Scientist: The target is a PLAT/LH2 domain-containing protein from Pseudoalteromonas, or possibly one domain of it: MLRNGVIDEEAYIQEYVLKFGNGDDGKAYERASFCQGREAEYIVNVYTSDIYRAGTDSRIHMQINWGGGASSNWARLDVSGRDDFEQGAVNDFYVFLRNNGSLANTALTIKSDGSGDKHGWHLDRVTIEDTCTGEVATARFNRWISKSVGLISTRRMR

The starting design is a 94-residue minibinder: MNVDLENIAFALEQIERQLKDIEEEKKKISNKKAFFIYVALYQRLVFQMERLKAVPDTPENRETKEELAEIIERLKKIAFNEIKEFVEKIEAEQ

In silico complex, binder last:
């Protein structure tokens, strides 16, 4: 597509992605090839349960775990100037993590340092989107993350 | 610096490094594979621009936002030129 005689780059790219990605091999190749950089950016949505005293002031970190023992780096879930992890809140985070492939058959590990006045946290679930592939996975926790029941929790992502 | 701006800058550094790394890789892979790799890098740059636009236009952010936008556009042009080149190569194979 042209605008004022100049190539519309996104339209050009889309045309040839369709042309060269014809067939199932093209789509599978496209996914694997496109998004195989050493690191990837993810959108992480954290759902704090809507129950009494579920929120936390503790420092929260996350890590994605692949089969075969591969894991991402730890990333702190924090946005400067924003109070996150309040009762019933949904908070979004953009994190840059080591990329070990698809989110299929992965797990998510969540860690609290147990600090602050509100040091217990009741976590409902976390959703993760790979911003390159658009793949989305969810880890359901539905548990306290605290000194008394455990500051680290791992759940399968589906 | 605003944390979102720091994260965008980090992502751009990694994308630029990947653009340099692909220079060696593109000699070892099919033209179609190279095409799709450059497309993926281009699309990540488009995403970083969307992310950058979401950062508030405050006086303390404005200069950095302008600098990052220039970097994004420069890298998009590099990737797009490669995309065009590989389109031509792939069509010549057919």
């Amino acid at each position: 597509m042209l605008r004022n005689g100049v190539i519309d780059e996104e339209a050009y790219i889309q045309e040839y992605v369709l042309k060269f990605g014809n067939g199932d091999d093209g789509k599978a190749y496209e996914r694997a090839s496109f998004c195989q950089g050493r690191e990837a950016e993810y959108i992480v949505n954290v759902y704090t349960s809507d129950i009494y005293r579920a929120g936390t002031d503790s420092r929260i970190h996350m890590q994605i775990n692949w089969g075969g023992g591969a894991s991402s780096n730890w990333a702190r879930l924090d946005v400067s100037g924003r109070d996150d992890f309040e009762q019933g809140a949904v908070n979004d985070f953009y994190v840059f993590l080591r990329n070990n492939g698809s989110l299929a058959n992965t797990a998510l590990t969540i860690k609290s340092d147990g600090s602050g006045d509100k040091h217990g946290w009741h976590l409902d679930r976390v959703t993760i989107e790979d911003t390159c592939t658009g793949e989305v996975a969810t880890a359901r926790f539905n548990r306290w993350i605290s000194k008394s029941v455990g500051l680290i929790s791992t759940r399968r992502m589906r | 610096m605003n944390v979102d701006l720091e994260n965008i800058a980090f992502a751009l550094e990694q994308i630029e490094r990947q653009l340099k790394d692909i220079e060696e890789e593109k000699k070892k892979i099919s033209n179609k594979k190279a095409f799709f790799i450059y497309v993926a890098l281009y699309q990540r740059l488009v995403f970083q621009m969307e992310r950058l636009k979401a950062v508030p236009d405050t006086p303390e952010n404005r200069e950095t936002k302008e600098e990052l936008a220039e970097i994004i556009e420069r890298l998009k042009k590099i990737a797009f030129n490669e995309i065009k080149e590989f389109v031509e190569k792939i069509e010549a194979e057919q």

Where do they meet?

Colleague: Binder helices 2 and 3 cover a largely hydrophobic helical patch on the target, formed by Y12, I13, Y16, V17 and F20, with charged E9 and K19 at its edges. Binder helix 1 rests against the target's F96. Every structure and effect here is computed, not measured: each outcome comes from comparing predicted interfaces.

Scientist: Take Q43E, in binder helix 2. The glutamine has no lasting contact with the target. What does a charge do there?

Colleague: This mutant is expected to be a stronger binder than the starting design, so it becomes the best design so far. E43 forms a salt bridge with the target's K27, and the binder repositions, bringing its V3 against target V90 and its N7 into a hydrogen bond with target N45. Both the charge pair and the new seating may help, although binder E6 ends up near the similarly charged target D92.

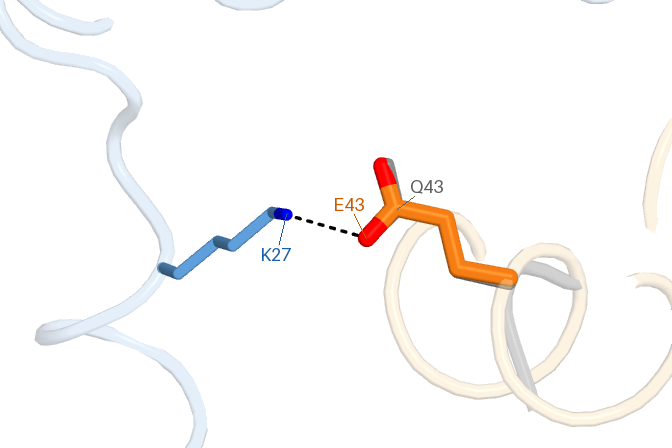
Q43E with target K27, the old binder overlaid on the new pose; the old side chain is gray, the new one orange and target residues blue. The close-ups each come from a single predicted structure, whose polar contacts are dashed; the text counts only contacts that most of the models share.

Scientist: On that background, what about R51E? This helix 2 arginine forms a salt bridge with the target's E129.

Colleague: A much weaker binder is expected, and the swap is dropped. E51 finds no stable partner, the binder moves, and those contacts of its V3 and N7 disappear. Reversing the charge probably turns attraction to E129 into repulsion.

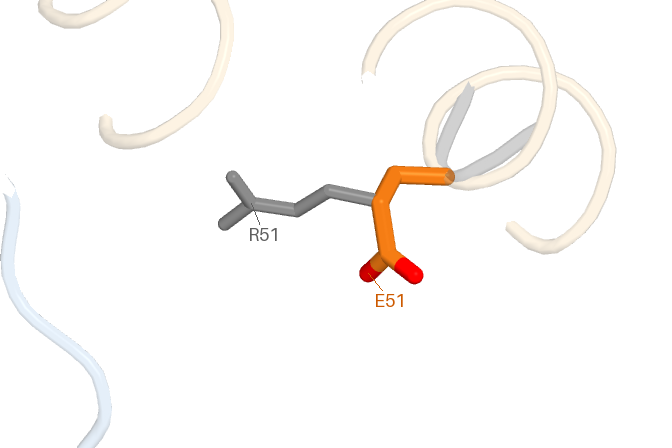
R51E, with the old binder overlaid on the new pose and no target residue near enough to draw.

Scientist: And Q14S, in helix 1, where the glutamine now lies against the target's T131?

Colleague: It is expected to be a stronger binder, and S14 joins E43 in the best design so far. The serine hydrogen-bonds to both the side chain and the backbone of T131, while binder R17 gains a salt bridge with target E41. A short side chain with a hydroxyl seems to suit close approach to this target loop.

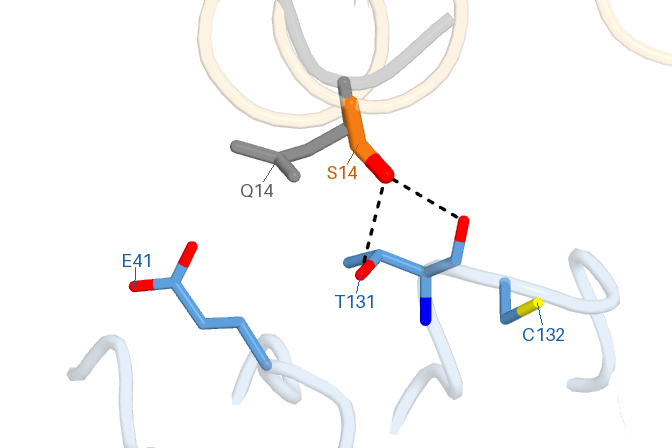
Q14S with target E41, T131 and C132.

Scientist: In helix 3, E91 touches the target's Y16 and F20 and pairs with its K19. How does E91R fare?

Colleague: The expectation is a far weaker binder, so E91 stays. The arginine hydrogen-bonds to Y16, but the salt bridge is gone, the binder resettles, and helix 1 loses contacts with target D92 and I43. A positive charge is probably a poor replacement for the partner of K19.

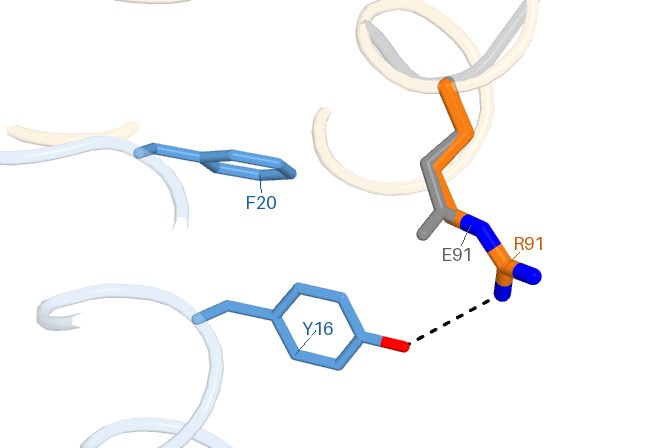
E91R with target Y16 and F20, the old binder overlaid on the new pose.

Scientist: What of F10K? That helix 1 ring currently sits against the target's E41, I43, Y94 and T131.

Colleague: This mutant is expected to bind much more weakly and is set aside. The binder adopts a different position, with K10 against target F96. Although lysine could in principle pair with E41, a flexible, charged chain apparently cannot replace a broad, flat ring on this surface.

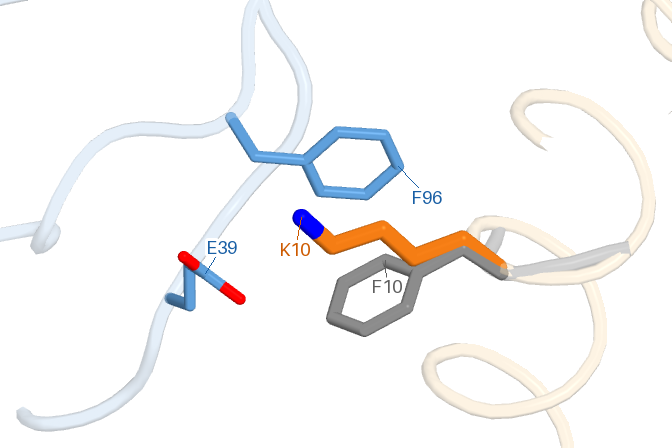
F10K with target E39 and F96, the old binder overlaid on the new pose.

Scientist: V87, in helix 3, contacts the target's Y12, Y16 and F20. What happens with V87A?

Colleague: Expected binding is about unchanged, and the best design so far keeps its valine. Alanine reaches the same three rings, while binder Q18 gains contact with target F34 and binder E91 hydrogen-bonds to Y16. The helix seems to lie close enough here for a methyl group to suffice.

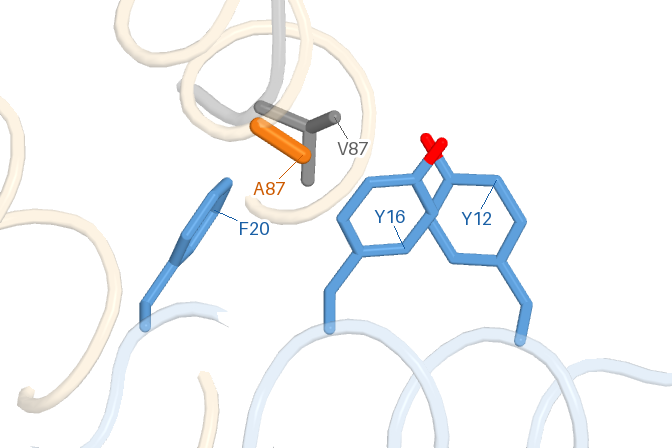
V87A with target Y12, Y16 and F20.

Scientist: Back to E91, with its contacts to target Y16 and F20 and its salt bridge to K19. What about E91V?

Colleague: It is expected to be a far weaker binder, and it is discarded. Valine only grazes F20, and the binder again moves, at a cost to helix 1 contacts. Both arginine and valine give up the K19 pairing, which suggests that the glutamate's charge and reach matter.

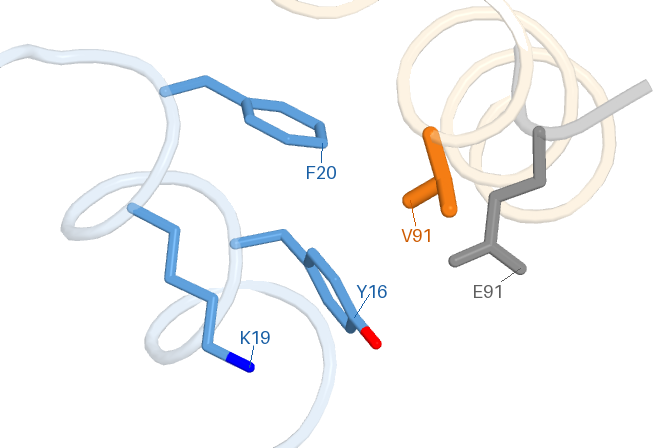
E91V with target Y16, K19 and F20.

Scientist: Near the start of helix 1, V3 leans on the target's D92. How does V3R come out?

Colleague: Much weaker binding is expected, so valine remains. The arginine forms no salt bridge with D92 and merely brushes target D78 and S80. In the altered pose, binder N7 loses target I43 and N45, and binder F10 meets target F96. A compact side chain may simply fit better, whatever the neighboring charge.

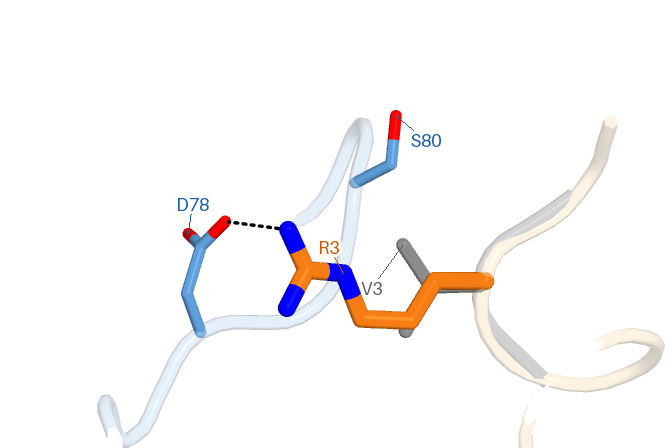
V3R with target D78 and S80, the old binder overlaid on the new pose.

Scientist: One helical turn along, N7 touches the target's I43 and hydrogen-bonds to its N45 and Y94. And N7D?

Colleague: That mutant is expected to be a far weaker binder and is not kept. D7 holds no lasting contact, and as the binder moves, its F10 loses I43. Aspartate has nearly the same shape, but it cannot donate side-chain hydrogen bonds and it adds negative charge to an acidic surface. Either could explain the loss.

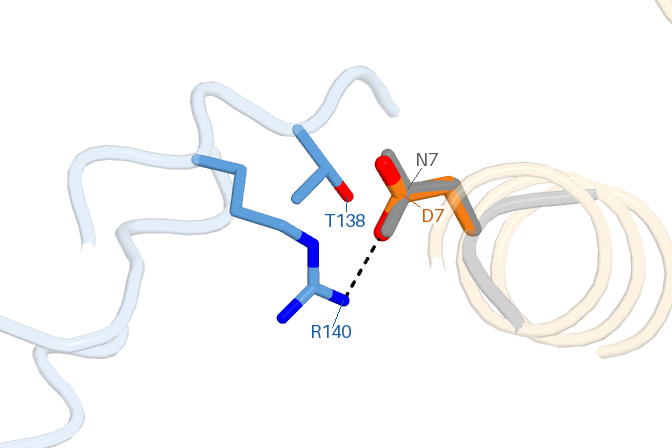
N7D with target T138 and R140, the old binder overlaid on the new pose.

Scientist: What about A11V and F47R together? A11, in helix 1, just grazes the target's I43 and E129, while F47, in helix 2, has no consistent partner.

Colleague: The double mutant is expected to be a stronger binder, and both swaps enter the best design so far. V11 still only grazes the same pair, and R47 lightly touches target T133 and G134. Binder Q18 gains target F34, but binder E43 and F36 lose target K27. These contacts don't clearly explain the gain, and neither swap can be credited alone.

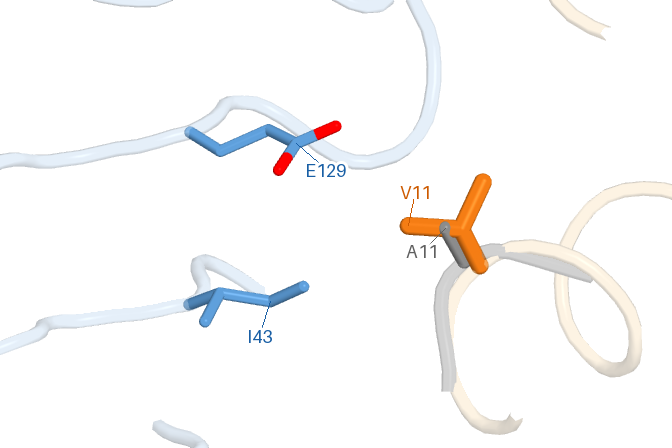
A11V with target I43 and E129.

Scientist: Consider F10A, at the ring lying on target E41, I43, Y94 and T131.

Colleague: A far weaker binder is expected, so F10 is retained. Alanine makes no sustained contact, and binder V3 and N7 also lose interactions. With lysine faring badly too, the likely explanation is that the ring's large nonpolar face anchors helix 1.

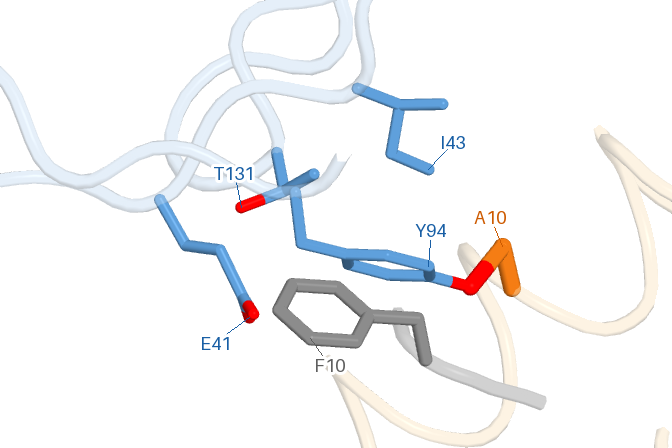
F10A with target E41, I43, Y94 and T131.

Scientist: In helix 2, K33 makes only glancing contact with the target's S33. What does K33T do?

Colleague: Binding is expected to be much weaker, and the lysine stays. Threonine touches and hydrogen-bonds to target E30, and binder E25 gains a salt bridge with target R38. However, binder N7 loses its bond to target N45, Q18 leaves target F34, and R44 leaves target T133. Those losses may outweigh the gains, though the local contacts don't explain so large a drop.

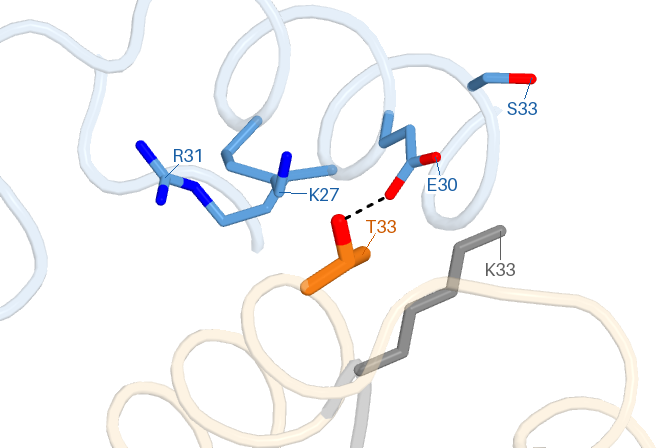
K33T with target K27, E30, R31 and S33.

Scientist: V39, also in helix 2, nestles against the target's I13, V17 and Y29. How about V39R?

Colleague: It is expected to be a much weaker binder and goes no further. Arginine keeps I13 and V17 and forms a salt bridge with target E30, but it loses Y29, and the binder is displaced, shedding helix 1 contacts. A long, charged residue probably fits poorly in this hydrophobic spot, even with a partner for its tip.

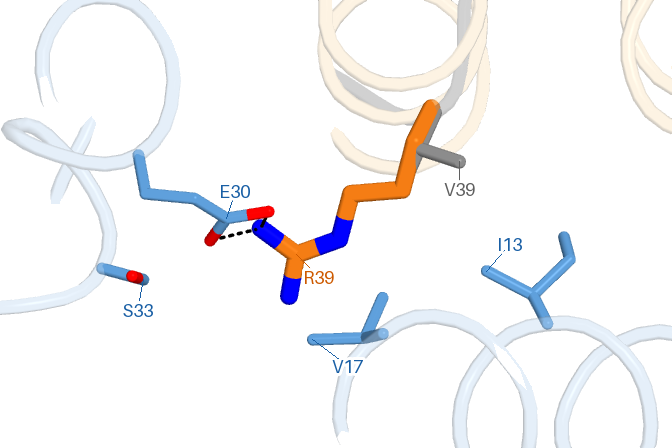
V39R with target I13, V17, E30 and S33, the old binder overlaid on the new pose.

Scientist: Nearby, F36 covers the target's V17, F20, G21 and A28. What is the outcome of F36N?

Colleague: The mutant is expected to bind far more weakly, so phenylalanine stays. N36 lies against target D25 and G26 instead, and the repositioned binder loses helix 1 contacts with target D92 and I43. A small polar amide presumably cannot bury the hydrophobic surface that the ring covers.

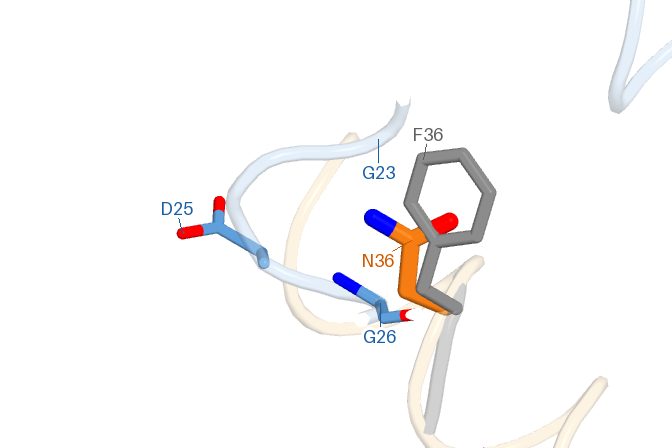
F36N with target G23, D25 and G26, the old binder overlaid on the new pose.

Scientist: And V11I, in helix 1, where valine lightly brushes the target's I43 and E129?

Colleague: Here a stronger binder is expected, and the swap is kept. Isoleucine makes firm contact with both residues, probably because its extra carbon closes a gap. Binder Q18 gains a hydrogen bond to the backbone of target C132, and binder E25 gains one to target S33, although binder R17 loses its salt bridge.

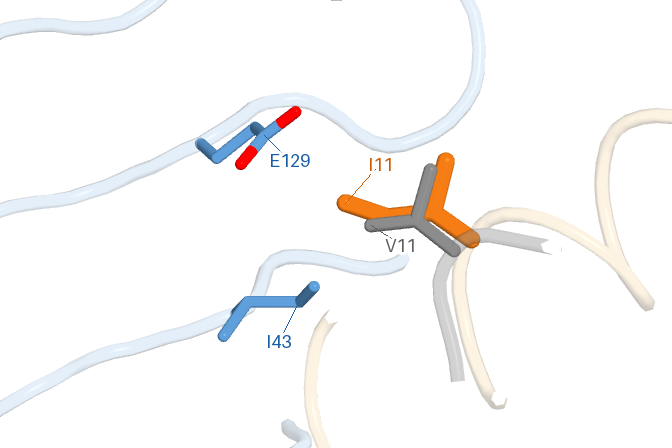
V11I with target I43 and E129.

Scientist: Which design is best overall?

Colleague: That last mutant, which differs from the start by A11I, Q14S, Q43E and F47R. It is expected to be a far stronger binder than the starting design, and its interface is predicted with confidence. Its sequence is: MNVDLENIAFILESIERQLKDIEEEKKKISNKKAFFIYVALYERLVRQMERLKAVPDTPENRETKEELAEIIERLKKIAFNEIKEFVEKIEAEQ

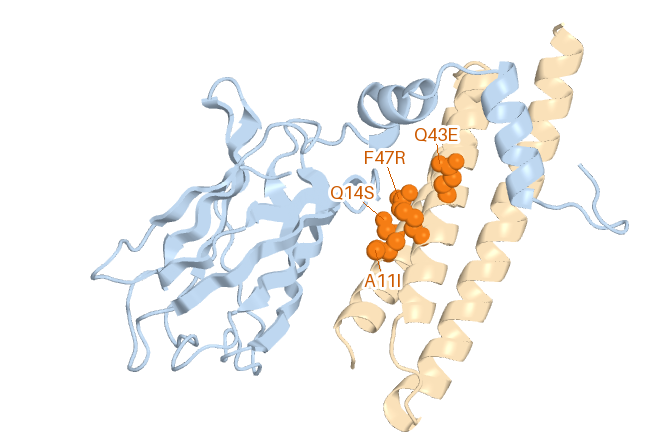
The final complex, with the target pale blue, the binder pale orange and side chains that differ from the start shown as orange spheres.

Scientist: So what does this target want from a binder?

Colleague: The predictions favor covering two surfaces. On the target's helical patch, they favor hydrophobic side chains, with an aromatic at binder position 36 and a compact one at 39. Binder F35 and F80 also sit there, though neither is varied, and position 87 accepts valine or alanine. On the target's strands and adjoining loop, they favor a small nonpolar residue at binder position 3, a neutral amide at 7, an aromatic at 10, isoleucine at 11 and serine at 14.

They also favor binder R51 opposite target E129, binder E91 opposite target K19, and lysine over threonine at binder position 33. E43 helps when introduced, although its salt bridge does not persist. The predictions argue against reversing the paired charges, replacing the rings at 10 and 36 with small or polar residues, and adding charge at 3, 7 or 39. A new hydrogen bond or salt bridge is not enough when the rest of the interface loses its fit.